A binder approaching this site had to satisfy several kinds of chemistry at once. The target, a ferritin-like diiron domain-containing protein from unclassified Cyanobacteriota, presented helices on which methionines and branched hydrocarbon side chains lay among charged and polar groups, with its amino-terminal stretch alongside. Covering the former without stranding the latter was the problem for a 91-residue minibinder. All structures and outcomes here were computed rather than measured, with each mutation's effect inferred from a predicted complex.

Target sequence: MPTGTRVQEVVSNLEYDWLTVMHNKAEAIQAYDKYMQDARDANSQECVDLFTQLKQTEMEQIQEIRKHLMKTMSQS

Starting binder sequence: DRRRRFRAPDGVEVEVDPDYTEARFRGDRASAVLAAALFLLAALLEGYPASLTIVAAAAGRVDATVEVDDPSVDERSALSTLAELGVEPDD

Predicted starting complex, target first:
Amino acid sequence: MPTGTRVQEVVSNLEYDWLTVMHNKAEAIQAYDKYMQDARDANSQECVDLFTQLKQTEMEQIQEIRKHLMKTMSQS
Amino acid sequence: DRRRRFRAPDGVEVEVDPDYTEARFRGDRASAVLAAALFLLAALLEGYPASLTIVAAAAGRVDATVEVDDPSVDERSALSTLAELGVEPDD
């Protein structure tokens, strides 16, 4: 999530929320790579496949949020 | 300090330290925050731990800093990300 001494003086609460959601989802994507390795270590292809699907869903949602931010912040 | 300077669209000024672990985006509110957020996203998706700091600067401008918490960050990858954002070296 965005940090700083004066972040709320620069972005609206809604902008901050979207930046935070995007940041959190990107960090979750990093975690899915570890989770898939743990599933491989446990010899569970079903879990590997599910974590891969979850990662892809996060990637898709991040792209929607990215488009939203580009549209709304460029229109300000 | 041997920071490199770039210029992004909409007048955003970018400074990157020599080891590419810190990128500062300065400009008007919307442009600087957006550019920094997109750079942060790219770093995170490449697997680097990173953070974003946003500070109001003089005259209503913004100073947004992305810090990559991995000293092994790849220079070529960082430059490619800047190029995708339309950020060009400042002569």

The binder's first helix lay across the target's helices, from Arg29, which formed a salt bridge with target Glu15, to Leu45, which rested on target Ile29. Its fourth strand made backbone hydrogen bonds with target Thr3. Every mutation below was in the binder, and each mutant was compared with the baseline, the best design up to that point.

Leu41Arg with Thr53Asn gave a far worse predicted binder, for which no reliable complex emerged. Leu41 had packed against the target's Met22, Ile62 and Arg66, whereas Thr53 only grazed the target. Placing a positive charge beside another arginine was the likelier fault, although the pair did not separate the two effects.

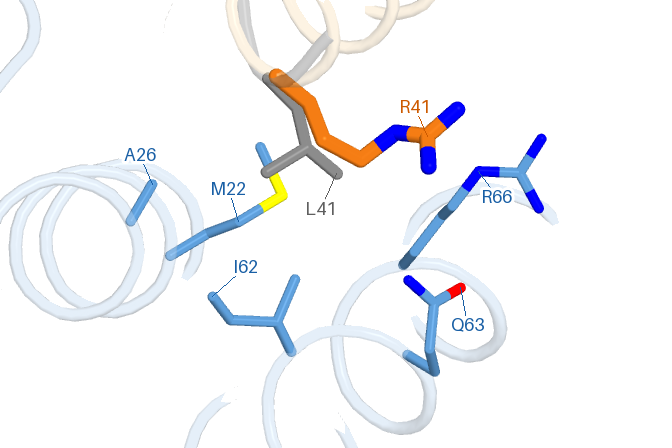
Leu41Arg laid onto the baseline pose near target Met22, Ile62 and Arg66, with the old side chain gray, the new one orange and target residues blue. The close-ups each come from a single predicted structure, whose polar contacts are dashed; some don't hold up in repeat predictions, and the text doesn't count them.

If Val33Ala and Leu34Tyr were made, binding would probably be severely compromised. Val33 had covered target Val11 and Met73, and Leu34 target Leu69 and Met70. The mutant could not be placed with confidence. Shrinking one side chain while enlarging its neighbor may have spoiled the fit to this nonpolar patch.

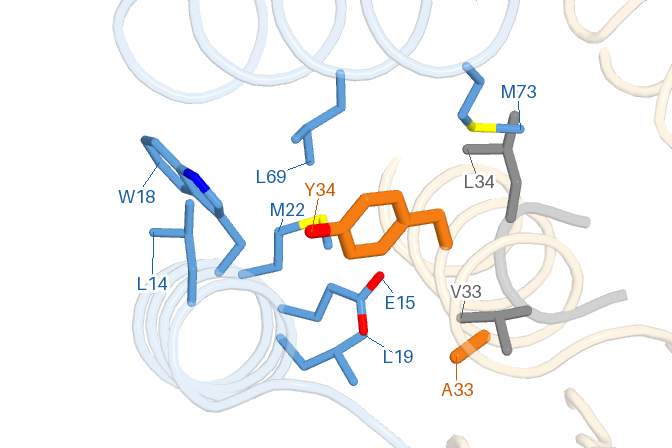
Leu34Tyr and Val33Ala near target Leu19, Met22, Leu69 and Met73.

In the Leu38Val and Val62Ile mutant, the predicted interaction was weakened. Both positions kept their target partners, Arg66 and Val10 respectively, and a backbone hydrogen bond to target Gln30 passed from binder Tyr48 to Leu45. These small changes offered no clear explanation.

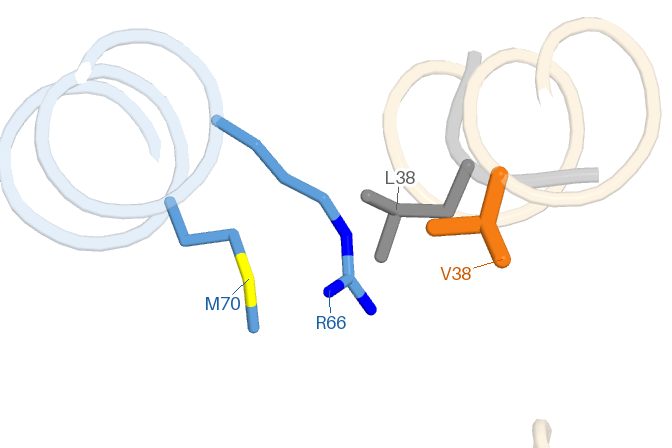
Leu38Val beside target Arg66 and Met70.

Relative to the baseline, Leu40Ser with Tyr48Glu sharply lowered predicted affinity and left no dependable pose. Leu40 had leaned on target His23, which serine would cover poorly. Tyr48 had reached target Gln30 through its backbone, so any harm from the glutamate may have come indirectly, through the shape of the binder's loop.

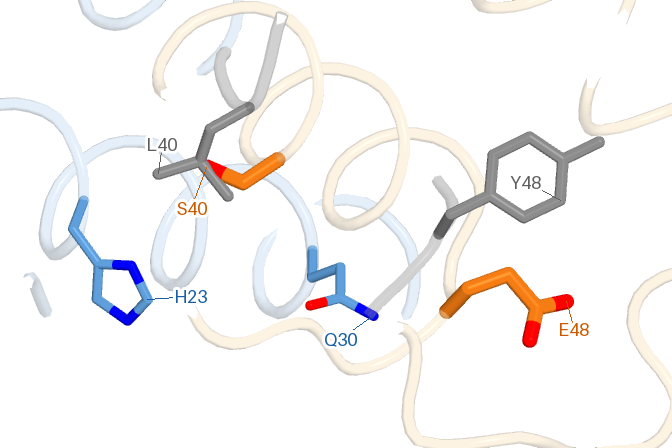
Tyr48Glu and Leu40Ser near target His23 and Gln30.

Leu41Ile with Leu52Val made a worse binder in the prediction. Ile41 kept target Met22 and reached Ala26, but left Ile62 and Arg66. Val52 retained its contacts with target Pro2 and Thr3, while binder Tyr48 lost its bond to target Gln30. Branching close to the backbone may have altered the helix's fit, though neither mutation was isolated.

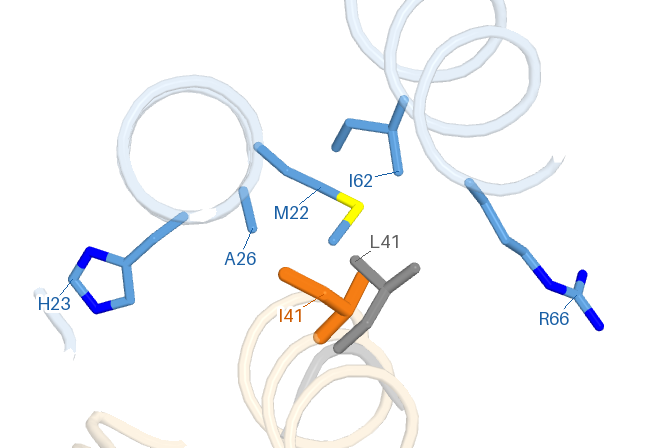
Leu41Ile among target Met22, Ala26, Ile62 and Arg66.

Had Gly47Ala and Ala56Gly been made, binding would probably have been badly compromised. No credible complex was obtained, although loop residue Gly47 had merely brushed target Gln30, and strand residue Ala56 target Arg6, Glu9 and Val10. The cause may have lain in the binder's fold, since glycine permits unusual turns but tends to destabilize strands.

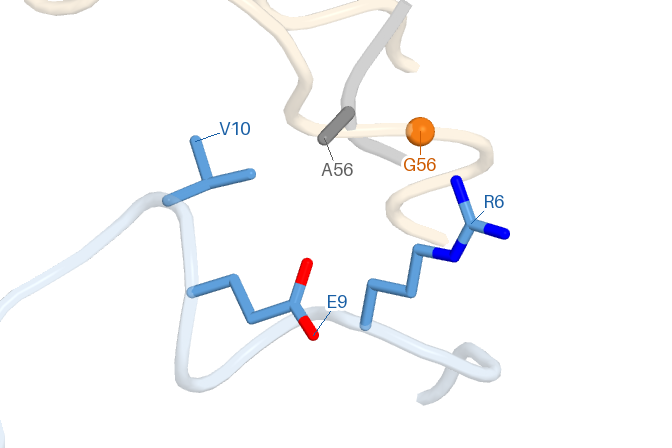
Ala56Gly laid onto the baseline pose near target Arg6, Glu9 and Val10.

In the mutant carrying Val33Met and Ser51Gln, the modelled interaction was essentially preserved. Met33 kept target Met73 and exchanged Val11 for Glu15, while Gln51 stayed peripheral. Packing gained elsewhere, including binder Ile54 against target Val11, perhaps offset a net loss of hydrogen bonds. Neither mutation was kept.

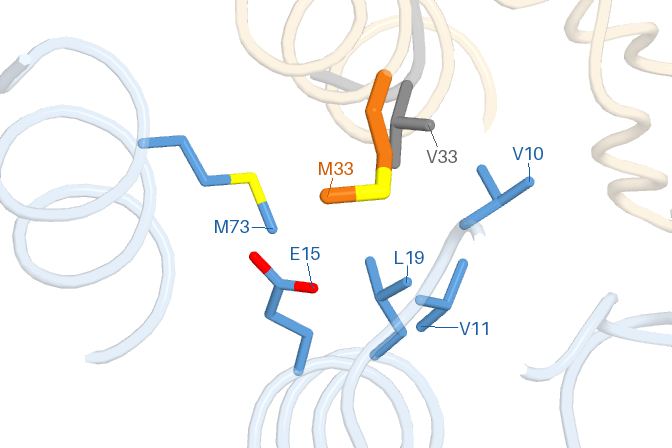
Val33Met near target Val11, Glu15 and Met73.

Gly47Ser with Ile54Phe lowered predicted affinity below the baseline. Phe54 added target Pro2 and Leu19 to the existing Val10 contact, and backbone pairing extended to target Thr5. Ser47, like the glycine, scarcely met target Gln30. The richer contacts did not account for the decline, which again could have reflected a loop that needed glycine.

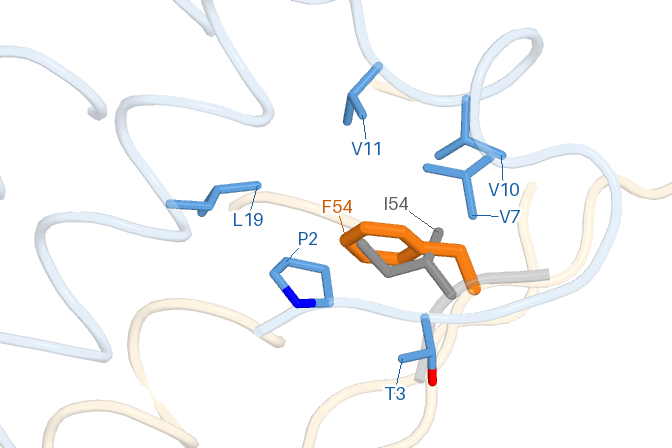
Ile54Phe near target Pro2, Thr3, Val10 and Leu19.

Ala30Pro with Ser77Thr yielded a poorer predicted binder. Pro30 still touched target Met73, and position 77 remained off the interface. However, binder Arg29 lost its hydrogen bond to target Ser76, and binder Tyr48 and Leu52 also lost contacts. Proline's rigid ring may have subtly repositioned the helix.

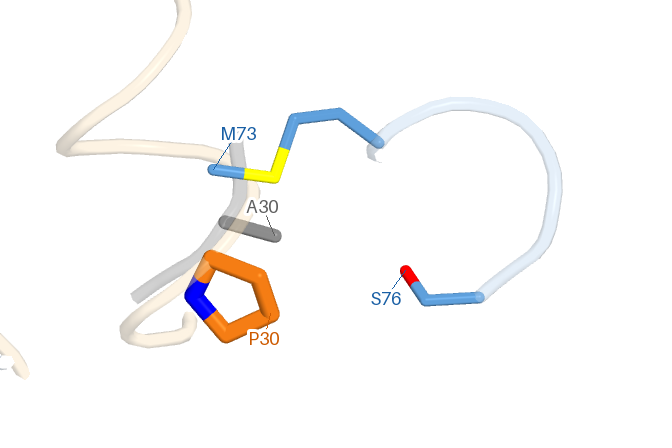
Ala30Pro beside target Met73 and Ser76.

With Leu41Lys and Ile54Met, binding would probably be heavily compromised, and the complex could not be modelled reliably. Methionine replaced a strand-favoring residue that had packed on target Val10. Lysine, like arginine earlier, put a positive charge where leucine had met target Arg66, strengthening the suspicion of electrostatic repulsion.

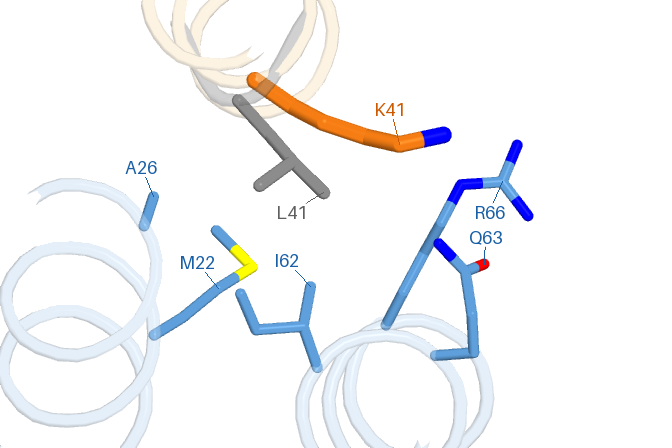
Leu41Lys laid onto the baseline pose near target Met22, Ile62 and Arg66.

In the Leu44Val and Val55Glu mutant, the predicted interaction was strengthened. Val44 kept target Ala26, traded His23 for Glu27 and gave up its backbone bond to Gln30, which now bonded to binder Leu45 and no longer to Tyr48. Glu55 only skimmed target Thr5 and Val10. The smaller valine may have seated the helix better, or the glutamate may have suited nearby target Arg6. This mutant became the baseline.

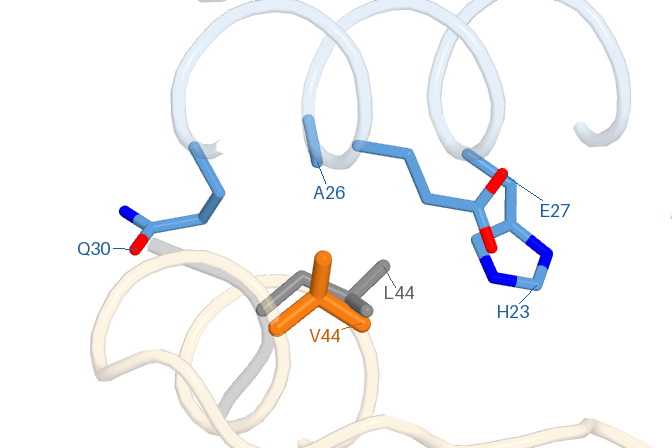
Leu44Val near target His23, Ala26, Glu27 and Gln30.

Against that baseline, Ala30Pro with Leu34Glu reduced predicted affinity. Pro30 added target Ser74 to its Met73 contact. Glu34 formed a salt bridge with target Arg66 and kept Met70, but abandoned Leu69. An ion pair must repay the cost of stripping water from its charges, and this one may not have made up for the lost leucine or the proline.

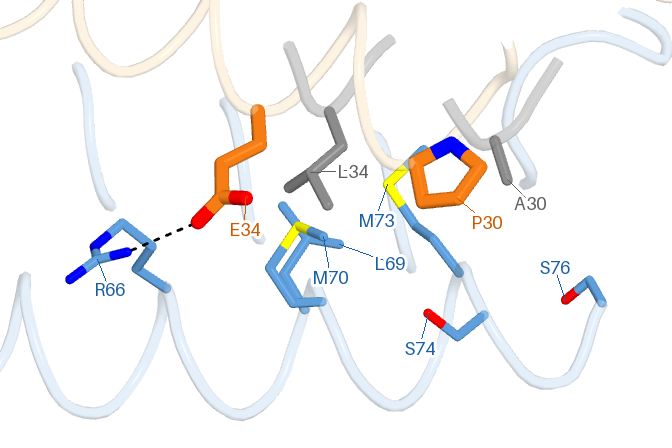
Leu34Glu and Ala30Pro near target Arg66, Leu69, Met70, Met73 and Ser74.

Leu45Ile with Ala56Trp produced a better predicted binder. Ile45 held target Ala26 and Ile29, though without the backbone bond to Gln30. Where alanine had hardly reached the target, Trp56 packed on Val10 and hydrogen-bonded to the backbone of Glu9. Binder Arg29 also gained a bond to the backbone of target Met73, while some contacts elsewhere lapsed. Tryptophan's broad ring and hydrogen-bond donor offered a plausible explanation, and both mutations entered the baseline.

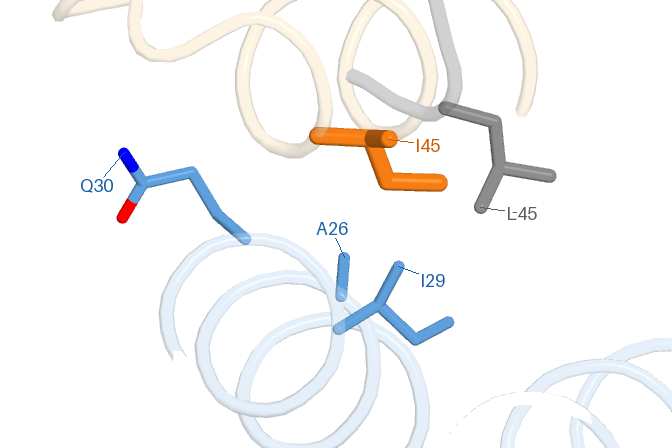
Leu45Ile beside target Ala26, Ile29 and Gln30.

If Leu34Glu and Leu41Glu were introduced, binding would probably be compromised. Glu34 packed on target Arg66 and Met70 without a salt bridge, and again lost Leu69. Glu41 retained target Ala26 and Ile62 but released Met22 and His23. Together the carboxylates gave up nonpolar coverage with no evident compensation.

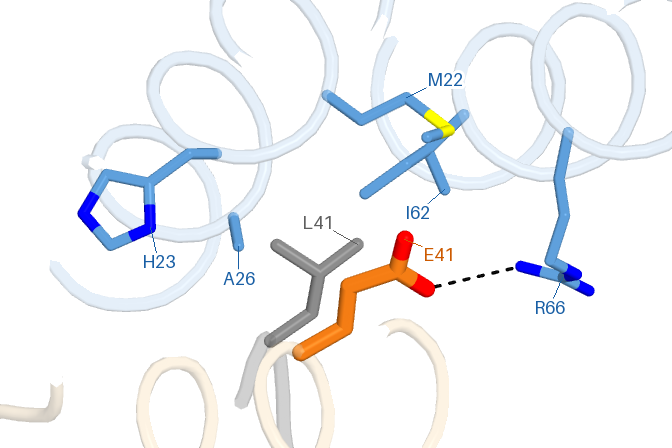
Leu41Glu among target Met22, His23, Ala26, Ile62 and Arg66.

In the Val33Ile and Ile45Phe mutant, the predicted interaction was greatly weakened, and no trustworthy pose remained. Val33 had by then settled against target Leu19 and Met73, and Ile45 against target Ala26 and Ile29. Because the longer methionine had been tolerated at position 33 in an earlier baseline, crowding by the phenyl ring seemed the more likely cause.

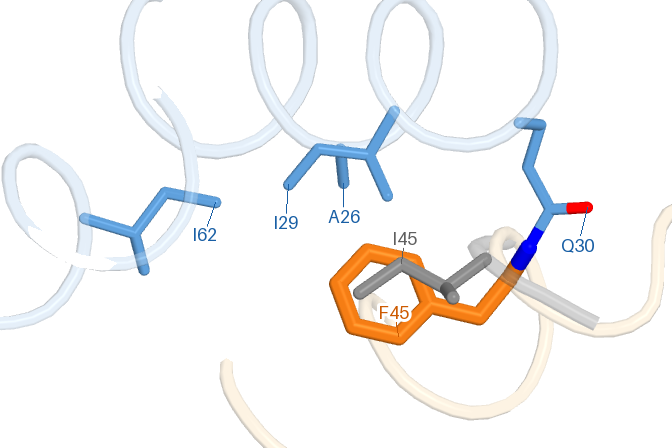
Ile45Phe near target Ala26, Ile29, Gln30 and Ile62.

Leu41Glu with Asp90Val raised predicted affinity above the baseline. Of the leucine's target partners, Met22, His23, Ala26 and Ile62, Glu41 kept only Ala26. Position 90 had no lasting target contact before or after, and binder Leu34 gained a backbone hydrogen bond to target Arg66. The contacts explained little, although a negative charge near that arginine might have helped even without a salt bridge. Both mutations were carried forward. Since Leu41Glu had fared worse alongside Leu34Glu, the accompanying mutation evidently mattered.

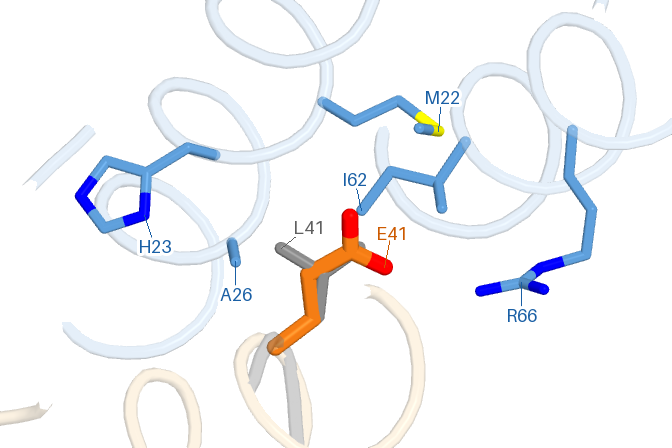
Leu41Glu near target Met22, His23, Ala26, Ile62 and Arg66.

Leu34Glu with Ala43Gln gave a weaker predicted binder. Glu34 lay against target Arg66 and Met70, but lost both the Leu69 packing and the backbone bond to Arg66. Position 43 stayed clear of the target, which pointed toward the glutamate as the liability.

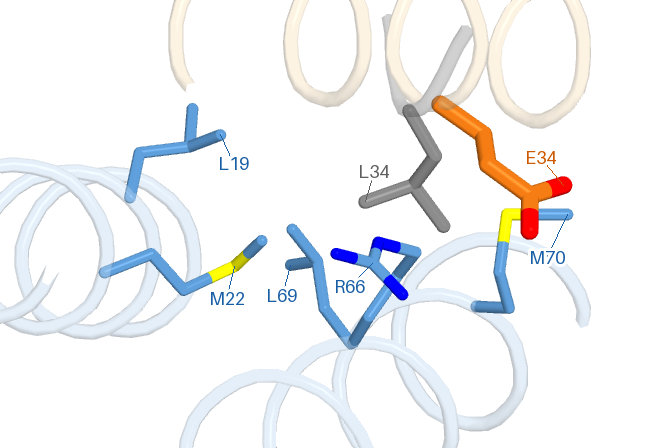
Leu34Glu beside target Arg66, Leu69 and Met70.

Were Leu34Glu combined with Leu40Phe, binding would probably be drastically compromised. The mutant had no convincing pose. It lacked the leucine that had covered target Leu69 and Met70, and carried a bulky ring where Leu40 had only grazed target His23. The decline exceeded those of the other Leu34Glu mutants, suggesting a further cost from phenylalanine.

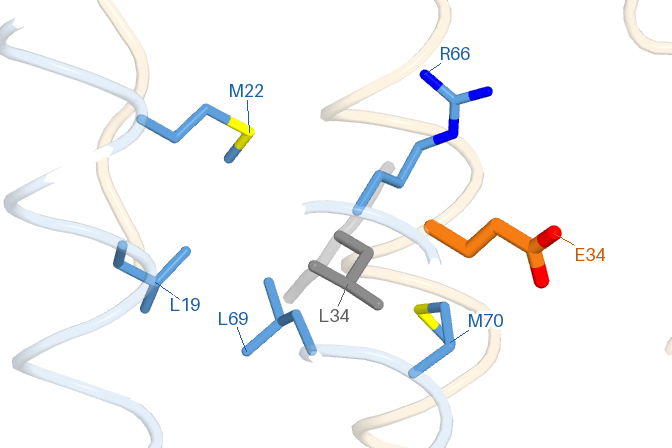
Leu34Glu near target Leu19, Met22, Arg66, Leu69 and Met70.

The best design overall therefore carried Leu41Glu, Leu44Val, Leu45Ile, Val55Glu, Ala56Trp and Asp90Val. It was predicted to bind far better than the starting design, with a confidently modelled interface in which Glu55 now formed a salt bridge with target Arg6.

Final binder sequence: DRRRRFRAPDGVEVEVDPDYTEARFRGDRASAVLAAALFLEAAVIEGYPASLTIEWAAAGRVDATVEVDDPSVDERSALSTLAELGVEPVD

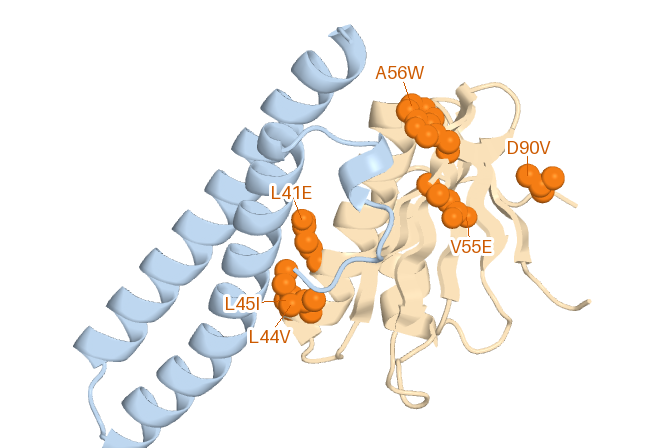
The final complex, with the target pale blue, the binder pale orange and side chains differing from the start as orange spheres.

The predictions favored a binder helix with a charged anchor followed by modestly sized nonpolar side chains. Arg29, never varied, paired with target Glu15 and hydrogen-bonded to Val10, Met73 and Ser76. Binder Ala30, Val33 and Leu34 covered the target's patch of Leu19, Leu69, Met70 and Met73, with binder Leu38 resting on target Arg66. Farther along, binder Val44 and Ile45 suited the surface around target Ala26 and Ile29, and position 41 could carry glutamate provided leucine remained at 34. On the strands, binder Ile54, Trp56 and Val62 gathered around target Val10, beside the acidic side chain at 55.

The predictions disfavored mutants with a positive charge at binder position 41, glutamate or tyrosine at 34, proline at 30, phenylalanine at 45, or replacements for Leu40 or Gly47. Because mutations always came in pairs, these preferences remained inferences, best supported where a pattern recurred, as it did for keeping leucine at 34.